Designing a minibinder against ribosomal protein mL49

The surface our binder covers is a patch of loops and short stretches of strand, with a helix at its edge, and it offers a mixture of charged, polar and greasy side chains. It belongs to the large ribosomal subunit protein mL49 from Tuber. All structures and binding effects here come from a computer model, and none has been measured.

The target sequence is: MLPTTNCYIVQRKIEPLPYFVHRTENNNFPVYQEYKAGGNKLQTRIRRVEGNLQFLRDQIESALRMEKGQVKISSLAGHVIVKGRRRDEIVRFLSDLGF

The starting binder, a helical protein of 84 residues, is: PSYKEIFAGVYRAIMEEIEPDDGFAREMLERLHEKVMEVSEEEAKKIAKEKFDLLLYDEEEFERFARRHPEAARLIRRVVREAS

Structure prediction before any mutation:
């Protein structure tokens, strides 16, 4: 039995989440590394988030052991913005959840 | 005003804040607006409350929105208060 071979999104029915992250048309995670003015203010943006953005923000804060205020939300646009160069960590996090 | 009318006004204000090139965000909001207009007033109230609760969660973003759209912000607060 291989109950964990597809442990990301296909197994989500066990732990229903109050949000969903939609992959791009090319089936990629919508996670982008961005640079603010000065180049020293790196951030990572998760786009295409539907539902409870606060829940996702809180999960990322916990999983990446970030301090309050280092993960922000755009509720208007459906984005979660993470301080720093965290693309690979966030992609892995989303993949492990099965998105 | 009805919850459908409130949602329509708020929808227009939110759409003004979404970047033109963010087609996914704009499409998601358009679909939600269409659904609100198709359902009963009672269901429209539930949908509006759910969306508006999310908008109020980030006080900083909401206060910036409220400065640009004071009437929409007032209506958002009214809906959340009424459904509490």
């Amino acid at each position: 039995m291989l109950p964990t071979t597809n442990c990301y999104i296909v197994q989500r029915k066990i732990e229903p989440l109050p949000y969903f992250v939609h992959r791009t048309e090319n089936n990629n995670f919508p996670v982008y590394q961005e640079y603010k003015a000065g180049g020293n203010k790196l951030q990572t943006r998760i786009r295409r988030v539907e539902g409870n953005l606060q829940f996702l923000r809180d999960q990322i804060e916990s999983a990446l052991r970030m301090e309050k205020g280092q993960v922000k939300i755009s509720s208007l646009a459906g984005h979660v913005i993470v301080k720093g160069r965290r693309r690979d960590e966030i992609v892995r996090f989303l993949s492990d959840l099965g998105f | 005003p009805s919850y459908k009318e409130i949602f329509a006004g708020v929808y227009r204000a939110i759409m003004e804040e979404i970047e033109p090139d963010d087609g996914f965000a704009r499409e998601m909001l358009e679909r939600l607006h269409e659904k609100v207009m198709e359902v009963s007033e009672e269901e429209a109230k539930k949908i509006a409350k759910e969306k508006f609760d999310l908008l109020l969660y980030d006080e900083e973003e909401f206060e910036r929105f409220a400065r640009r759209h004071p009437e929409a912000a007032r209506l958002i607060r009214r809906v959340v208060r009424e459904a509490s």

At the outset, the binder's I14, L55 and F65 gather around the target's L76, while its L54 and E61 hydrogen bond to the target at S75 and S74. Along the binder's second helix, F24 lies against target H22 and R48, A25 against A77, and M28 against E50. Binder D22 reaches the target's R47 and H79. Each design is compared with the parent sequence, meaning the best one found so far.

We begin with I18F and M28R, which together are predicted to impair binding. In the parent, I18 only grazes the target's L76, and M28 rests on its E50. An arginine beside a glutamate sounds attractive, but the model cannot place this binder with confidence, so we have no evidence of a salt bridge and cannot tell which edit is responsible.

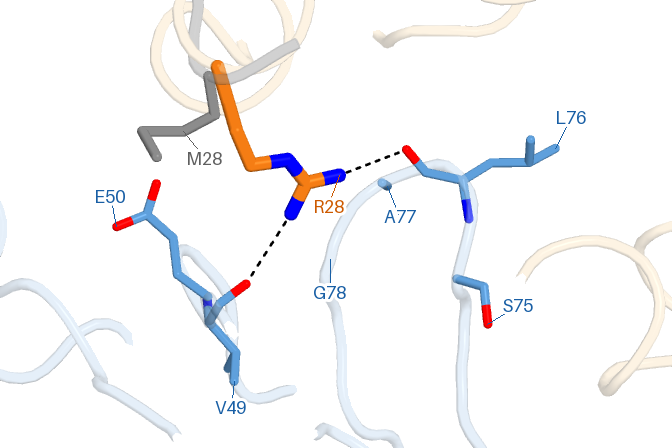
M28R near target E50, L76 and A77, with the old side chain in gray, the new one in orange and target residues in blue. Dashes in these pictures mark polar contacts in a single prediction; the text follows the consensus of the predictions, so the two can differ.

With F24V and E61R, predicted affinity decreases sharply. Valine is much smaller than the ring that covered target H22 and R48, and arginine cannot accept hydrogen bonds as E61 can from the target's S74 and S75. Either loss could matter, though no reliable pose emerges to show us.

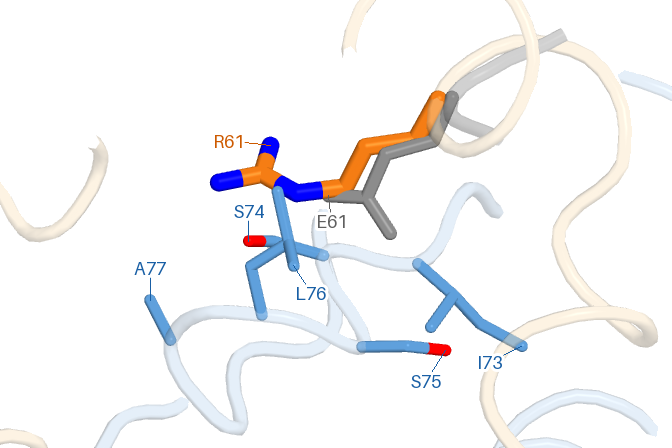
E61R, laid onto the earlier design's pose, beside target residues I73 to A77.

The pair L32R and D58E is computed to be strongly favorable. Position 32 has no steady target contact with either side chain. At 58, in a binder loop, aspartate hardly reached the target's I73, whereas glutamate, one carbon longer, packs against it. Elsewhere, E61 gains a hydrogen bond to the backbone of target L76, and D22 loses its salt bridge to target R47. The extra reach is a plausible explanation, but the edits arrive together. Both enter the parent sequence.

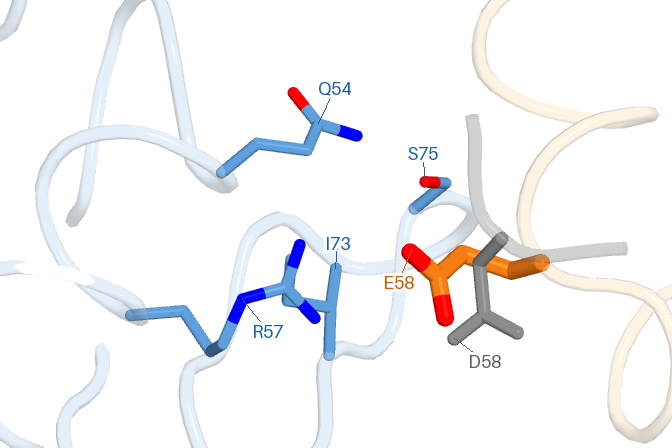
D58E with target Q54, R57, I73 and S75.

Next come G9H and Y57N, and predicted affinity increases. Position 9 stays clear of the target, and the binder's Y57, which by now only brushes the target's R57, becomes an asparagine with no steady partner. The contacts do not explain the gain, although replacing a glycine may steady the first helix. Both edits are carried forward.

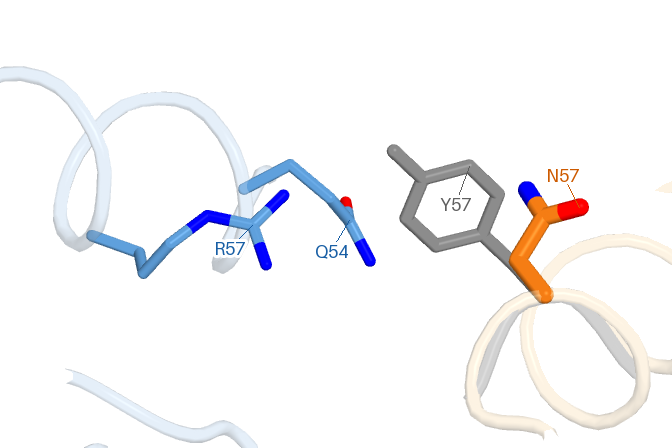
Y57N near target Q54 and R57.

Combining E17L with A25S is predicted to impair binding severely. E17 sat at the fringe of target L76, and the methyl group of A25 fitted against target A77. Serine puts a hydroxyl into that nonpolar contact, which may be costly, but without a trustworthy pose this remains a guess.

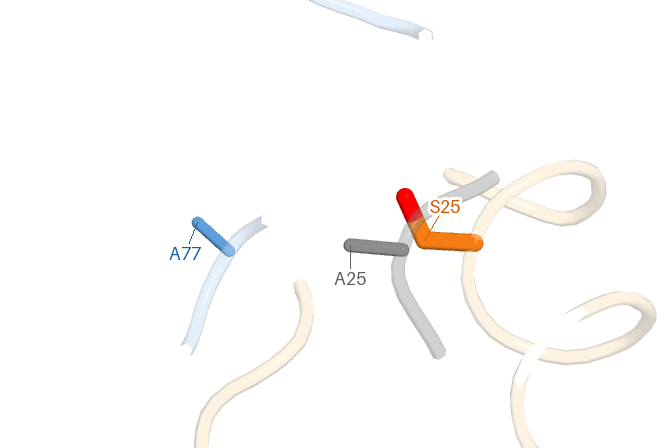
A25S beside target A77.

K51Y together with E58D is computed to be unfavorable. The tyrosine, in the third helix, skims target S75 and L76, where lysine skimmed only S75. The shorter aspartate gives up its packing on target I73 and keeps just glancing contacts with I73 through S75. That fits the idea that length matters at 58.

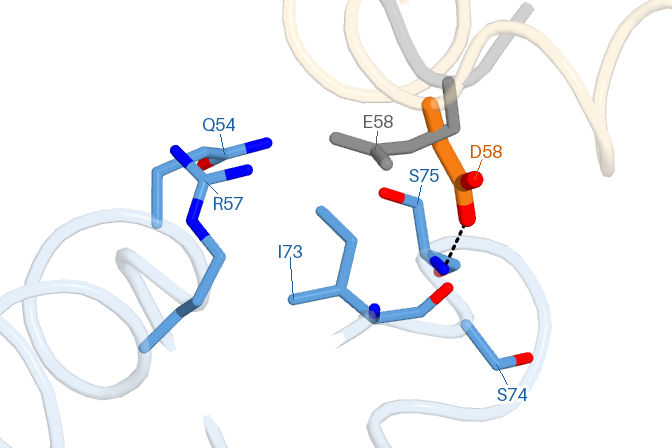
E58D with target Q54, R57, I73, S74 and S75.

For E17S and F24Y, predicted affinity falls a long way. Serine, like the glutamate before it, scarcely meets target L76. Tyrosine keeps the ring against target H22 and R48 and adds hydrogen bonds to H22 and E50. Binder I18 also settles onto L76, and E58 forms a salt bridge with target R57. The contacts look richer and do not account for the drop.

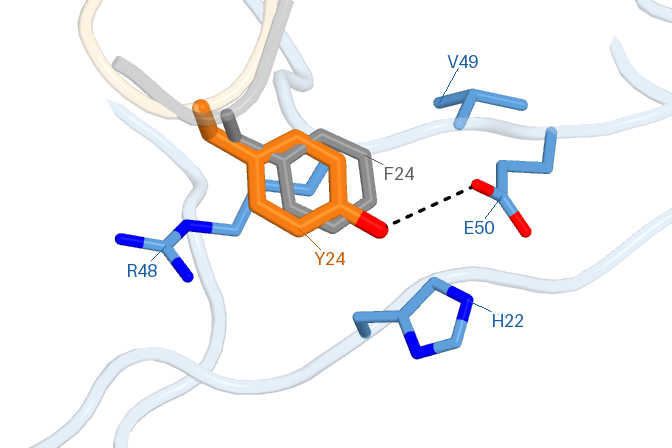
F24Y with target H22, R48, V49 and E50.

The design carrying F24L and E61Y is computed to be highly unfavorable. Leucine keeps position 24 greasy but lacks the flat ring that lay on target H22 and R48. Tyrosine replaces the carboxylate that bonded to target S74 and the backbone of S75 and L76. The model finds no convincing placement, so we cannot separate the two effects.

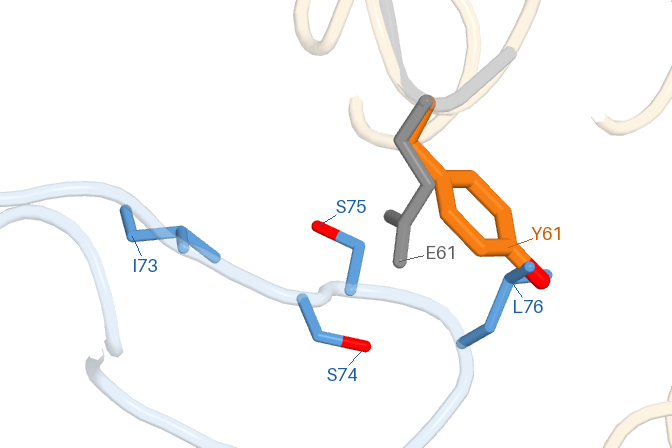
E61Y, laid onto the earlier design's pose, beside target residues I73 to L76.

D21Y with A25L brings a large decrease in predicted affinity. In the parent, binder D21 forms a salt bridge with target R47, which a neutral tyrosine cannot do. Leucine asks for far more room against target A77 than alanine did. Both are reasonable suspects, but the pose is too uncertain to inspect.

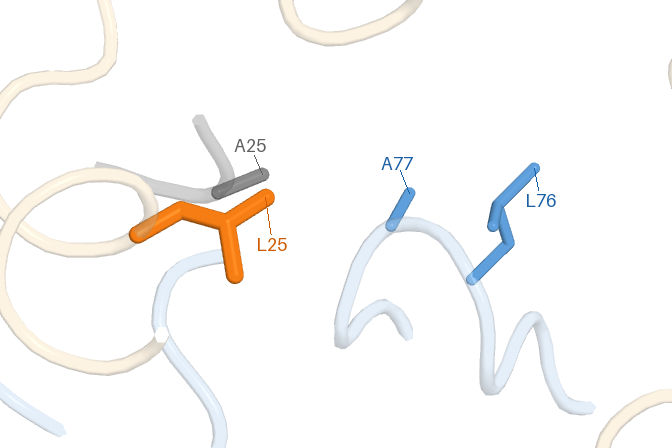
A25L near target L76 and A77.

A25V and L55I are predicted to weaken binding greatly. These sound like mild edits, yet each puts a branch right beside a helix backbone, one facing target A77 and the other target S75 and L76. Again there is no dependable pose. Serine, leucine and valine at 25 have all appeared in much poorer designs, which suggests a snug site suited to alanine, although each came with another edit.

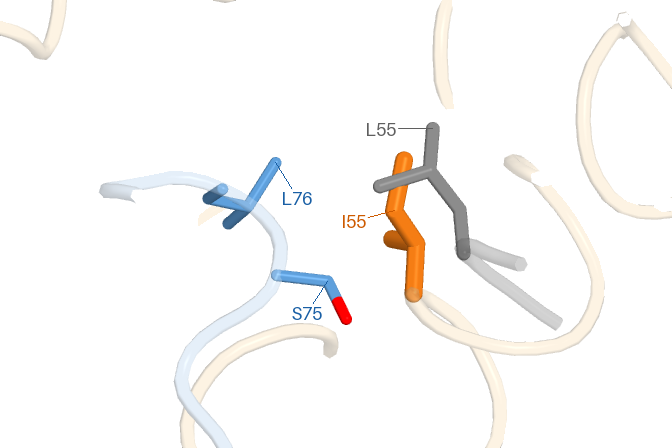
L55I beside target S75 and L76.

Now take E17Y with F24Y, a combination computed to be very unfavorable. Y17 packs on target L76, Y24 keeps its ring contacts and hydrogen bonds to target H22, and E58 engages target S75. Meanwhile, M28 leaves target E50, and E61 loses its bonds to the backbone of S75 and L76. Those losses may contribute here. Since both designs with Y24 fare badly, its hydroxyl is suspect, but both also change E17.

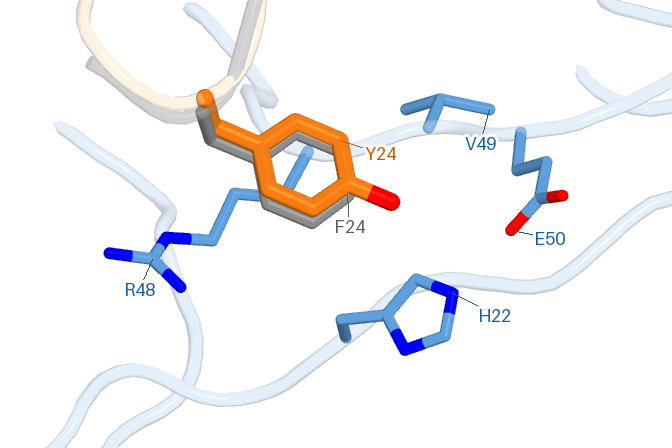
F24Y among target H22, R48, V49 and E50.

K51Y paired with N57E is predicted to improve binding. Y51 again lightly touches target S75 and L76, and E57 just reaches target Q54, where asparagine had no steady contact. Such faint contacts explain little, though an acid might suit the neighborhood of the target's R57. Both edits join the parent sequence. K51Y also appeared in a poorer design, so E58D looks the likelier cause of that earlier setback.

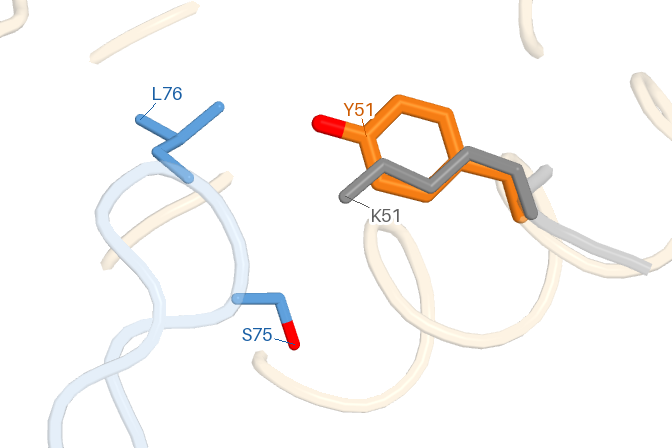
K51Y beside target S75 and L76.

When we make L55R and E57R, predicted affinity decreases steeply. R55 stays on target S75 and hydrogen bonds to its backbone, but the leucine's packing on L76 is gone. The binder's new R57 still only grazes target Q54. Although E17 and E58 gain contacts, D21 loses its salt bridge to target R47 and L54 its backbone bond to S75. Lost nonpolar packing and added positive charge near the target's arginines could both be at work.

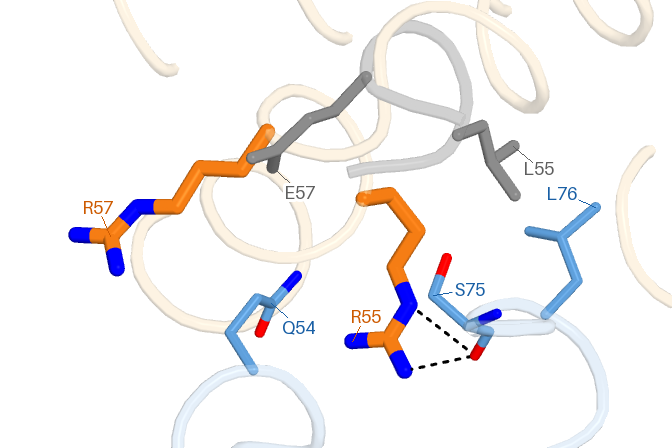
L55R and E57R with target Q54, S75 and L76.

Y51F and E61Q are computed to be unfavorable. F51 keeps only a light touch on target S75. Glutamine is about the size of glutamate, but it trades the hydrogen bonds to target S74, S75 and L76 for a bond to the I73 backbone, and no longer packs on L76. E58 picks up bonds to S75 as L54 loses its own. We may infer that a carboxylate, with both oxygens accepting hydrogen bonds, suits this loop better than an amide.

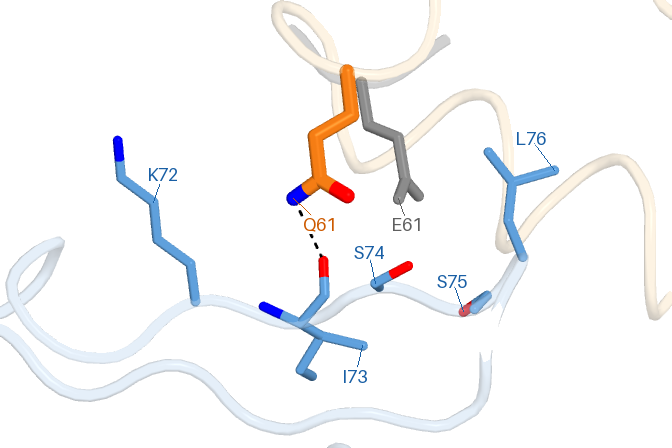
E61Q alongside target residues K72 to L76.

R32L and E58D, which restore the starting residues, are predicted to impair binding. Position 32 still has no steady contact, and aspartate again falls short of packing on target I73. Binder F24 and R31 gain contacts with target V49 and E50, but A25 leaves A77 and E61 loses its bonds to the target's backbone. This supports the earlier gain from the pair without dividing the credit.

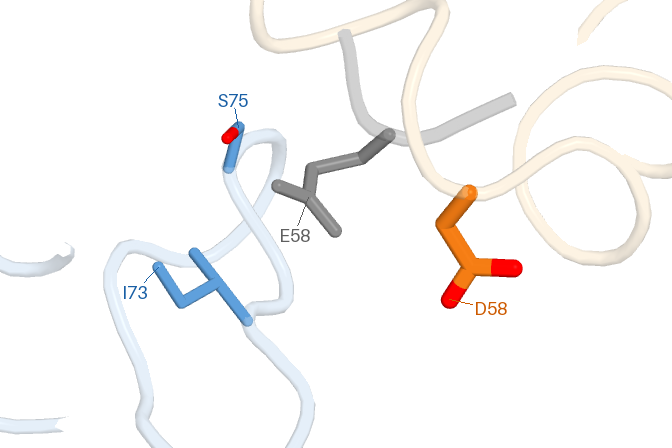
E58D near target I73 and S75.

Predicted affinity also goes down with M28I and F65Y. Isoleucine still rests on target E50 and tyrosine on target L76, so the contacts offer no clear reason. Perhaps the flexible methionine fits better, or a hydroxyl is unwelcome in the greasy cluster around L76.

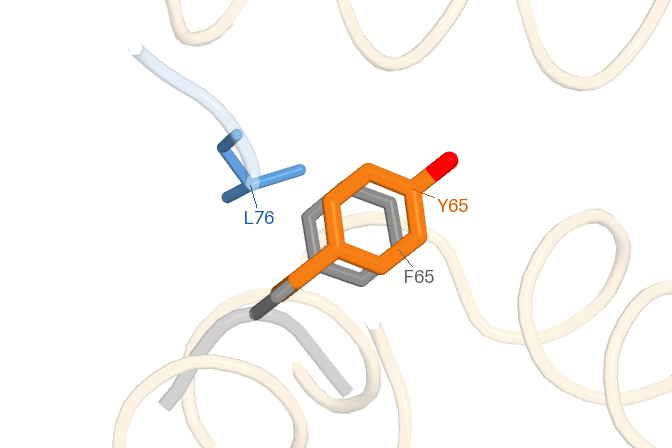
F65Y beside target L76.

The edits Y51F and E58F are computed to be strongly unfavorable. F51 loses the tyrosine's slight contact with target L76. F58 packs on target I73 and S75, while L54 exchanges its backbone hydrogen bond to S75 for simple packing. Reaching I73 is apparently not enough: aspartate may be too short here, and phenylalanine too bulky or lacking a useful charge.

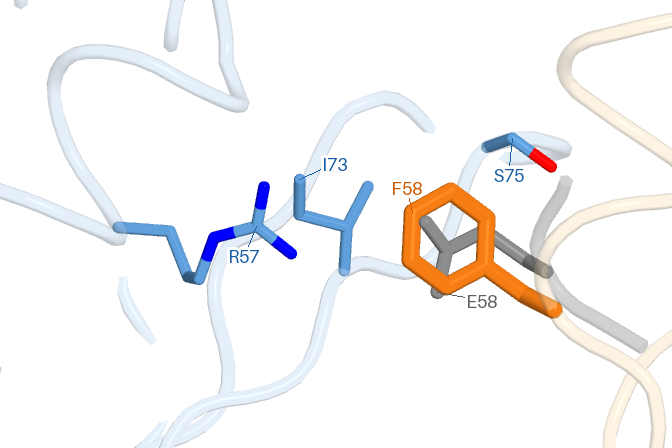
E58F with target R57, I73 and S75.

The best design overall is therefore the one made by K51Y and N57E. Relative to the start it carries G9H, L32R, K51Y, Y57E and D58E, and it is predicted to bind far better. Its interface is modelled with confidence and includes a salt bridge from binder E60 to target K72.

Its sequence is: PSYKEIFAHVYRAIMEEIEPDDGFAREMLERRHEKVMEVSEEEAKKIAKEYFDLLLEEEEEFERFARRHPEAARLIRRVVREAS

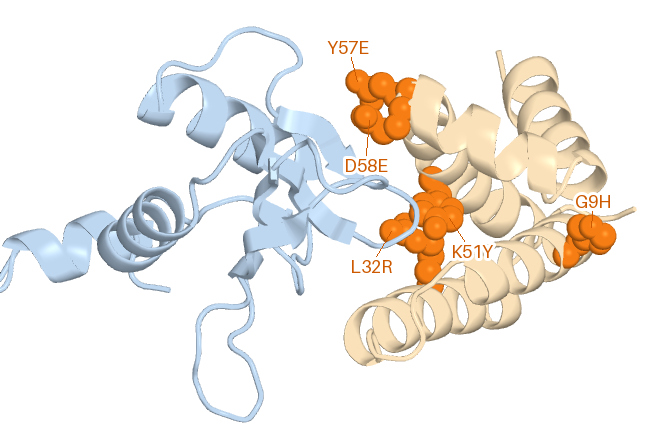
The final complex, with the target in pale blue, the binder in pale orange and the side chains that differ from the start as orange spheres.

So what does this target want? Because the edits came in pairs, our reading of any single position is an inference. The predictions favor surrounding the target's L76 with the binder's nonpolar I14, L55 and F65, while E61 and the backbone of L54 hydrogen bond to the target from S74 to L76. They favor glutamate at binder position 58, long enough to reach target I73, and acids at 21, 22 and 60 facing target R47, H79 and K72. On the second helix, they favor phenylalanine at 24 against target H22 and R48, a small alanine at 25 against A77, and methionine at 28 against E50.

The predictions argue against enlarging A25 or making it polar, shrinking the ring at 24, adding hydroxyls to F24 or F65, replacing the carboxylate at 61, and putting arginine in place of L55. Extra contacts alone do not ensure higher predicted affinity. The computed gains come from edits at the rim of the interface or away from it, with the central side chains left in place.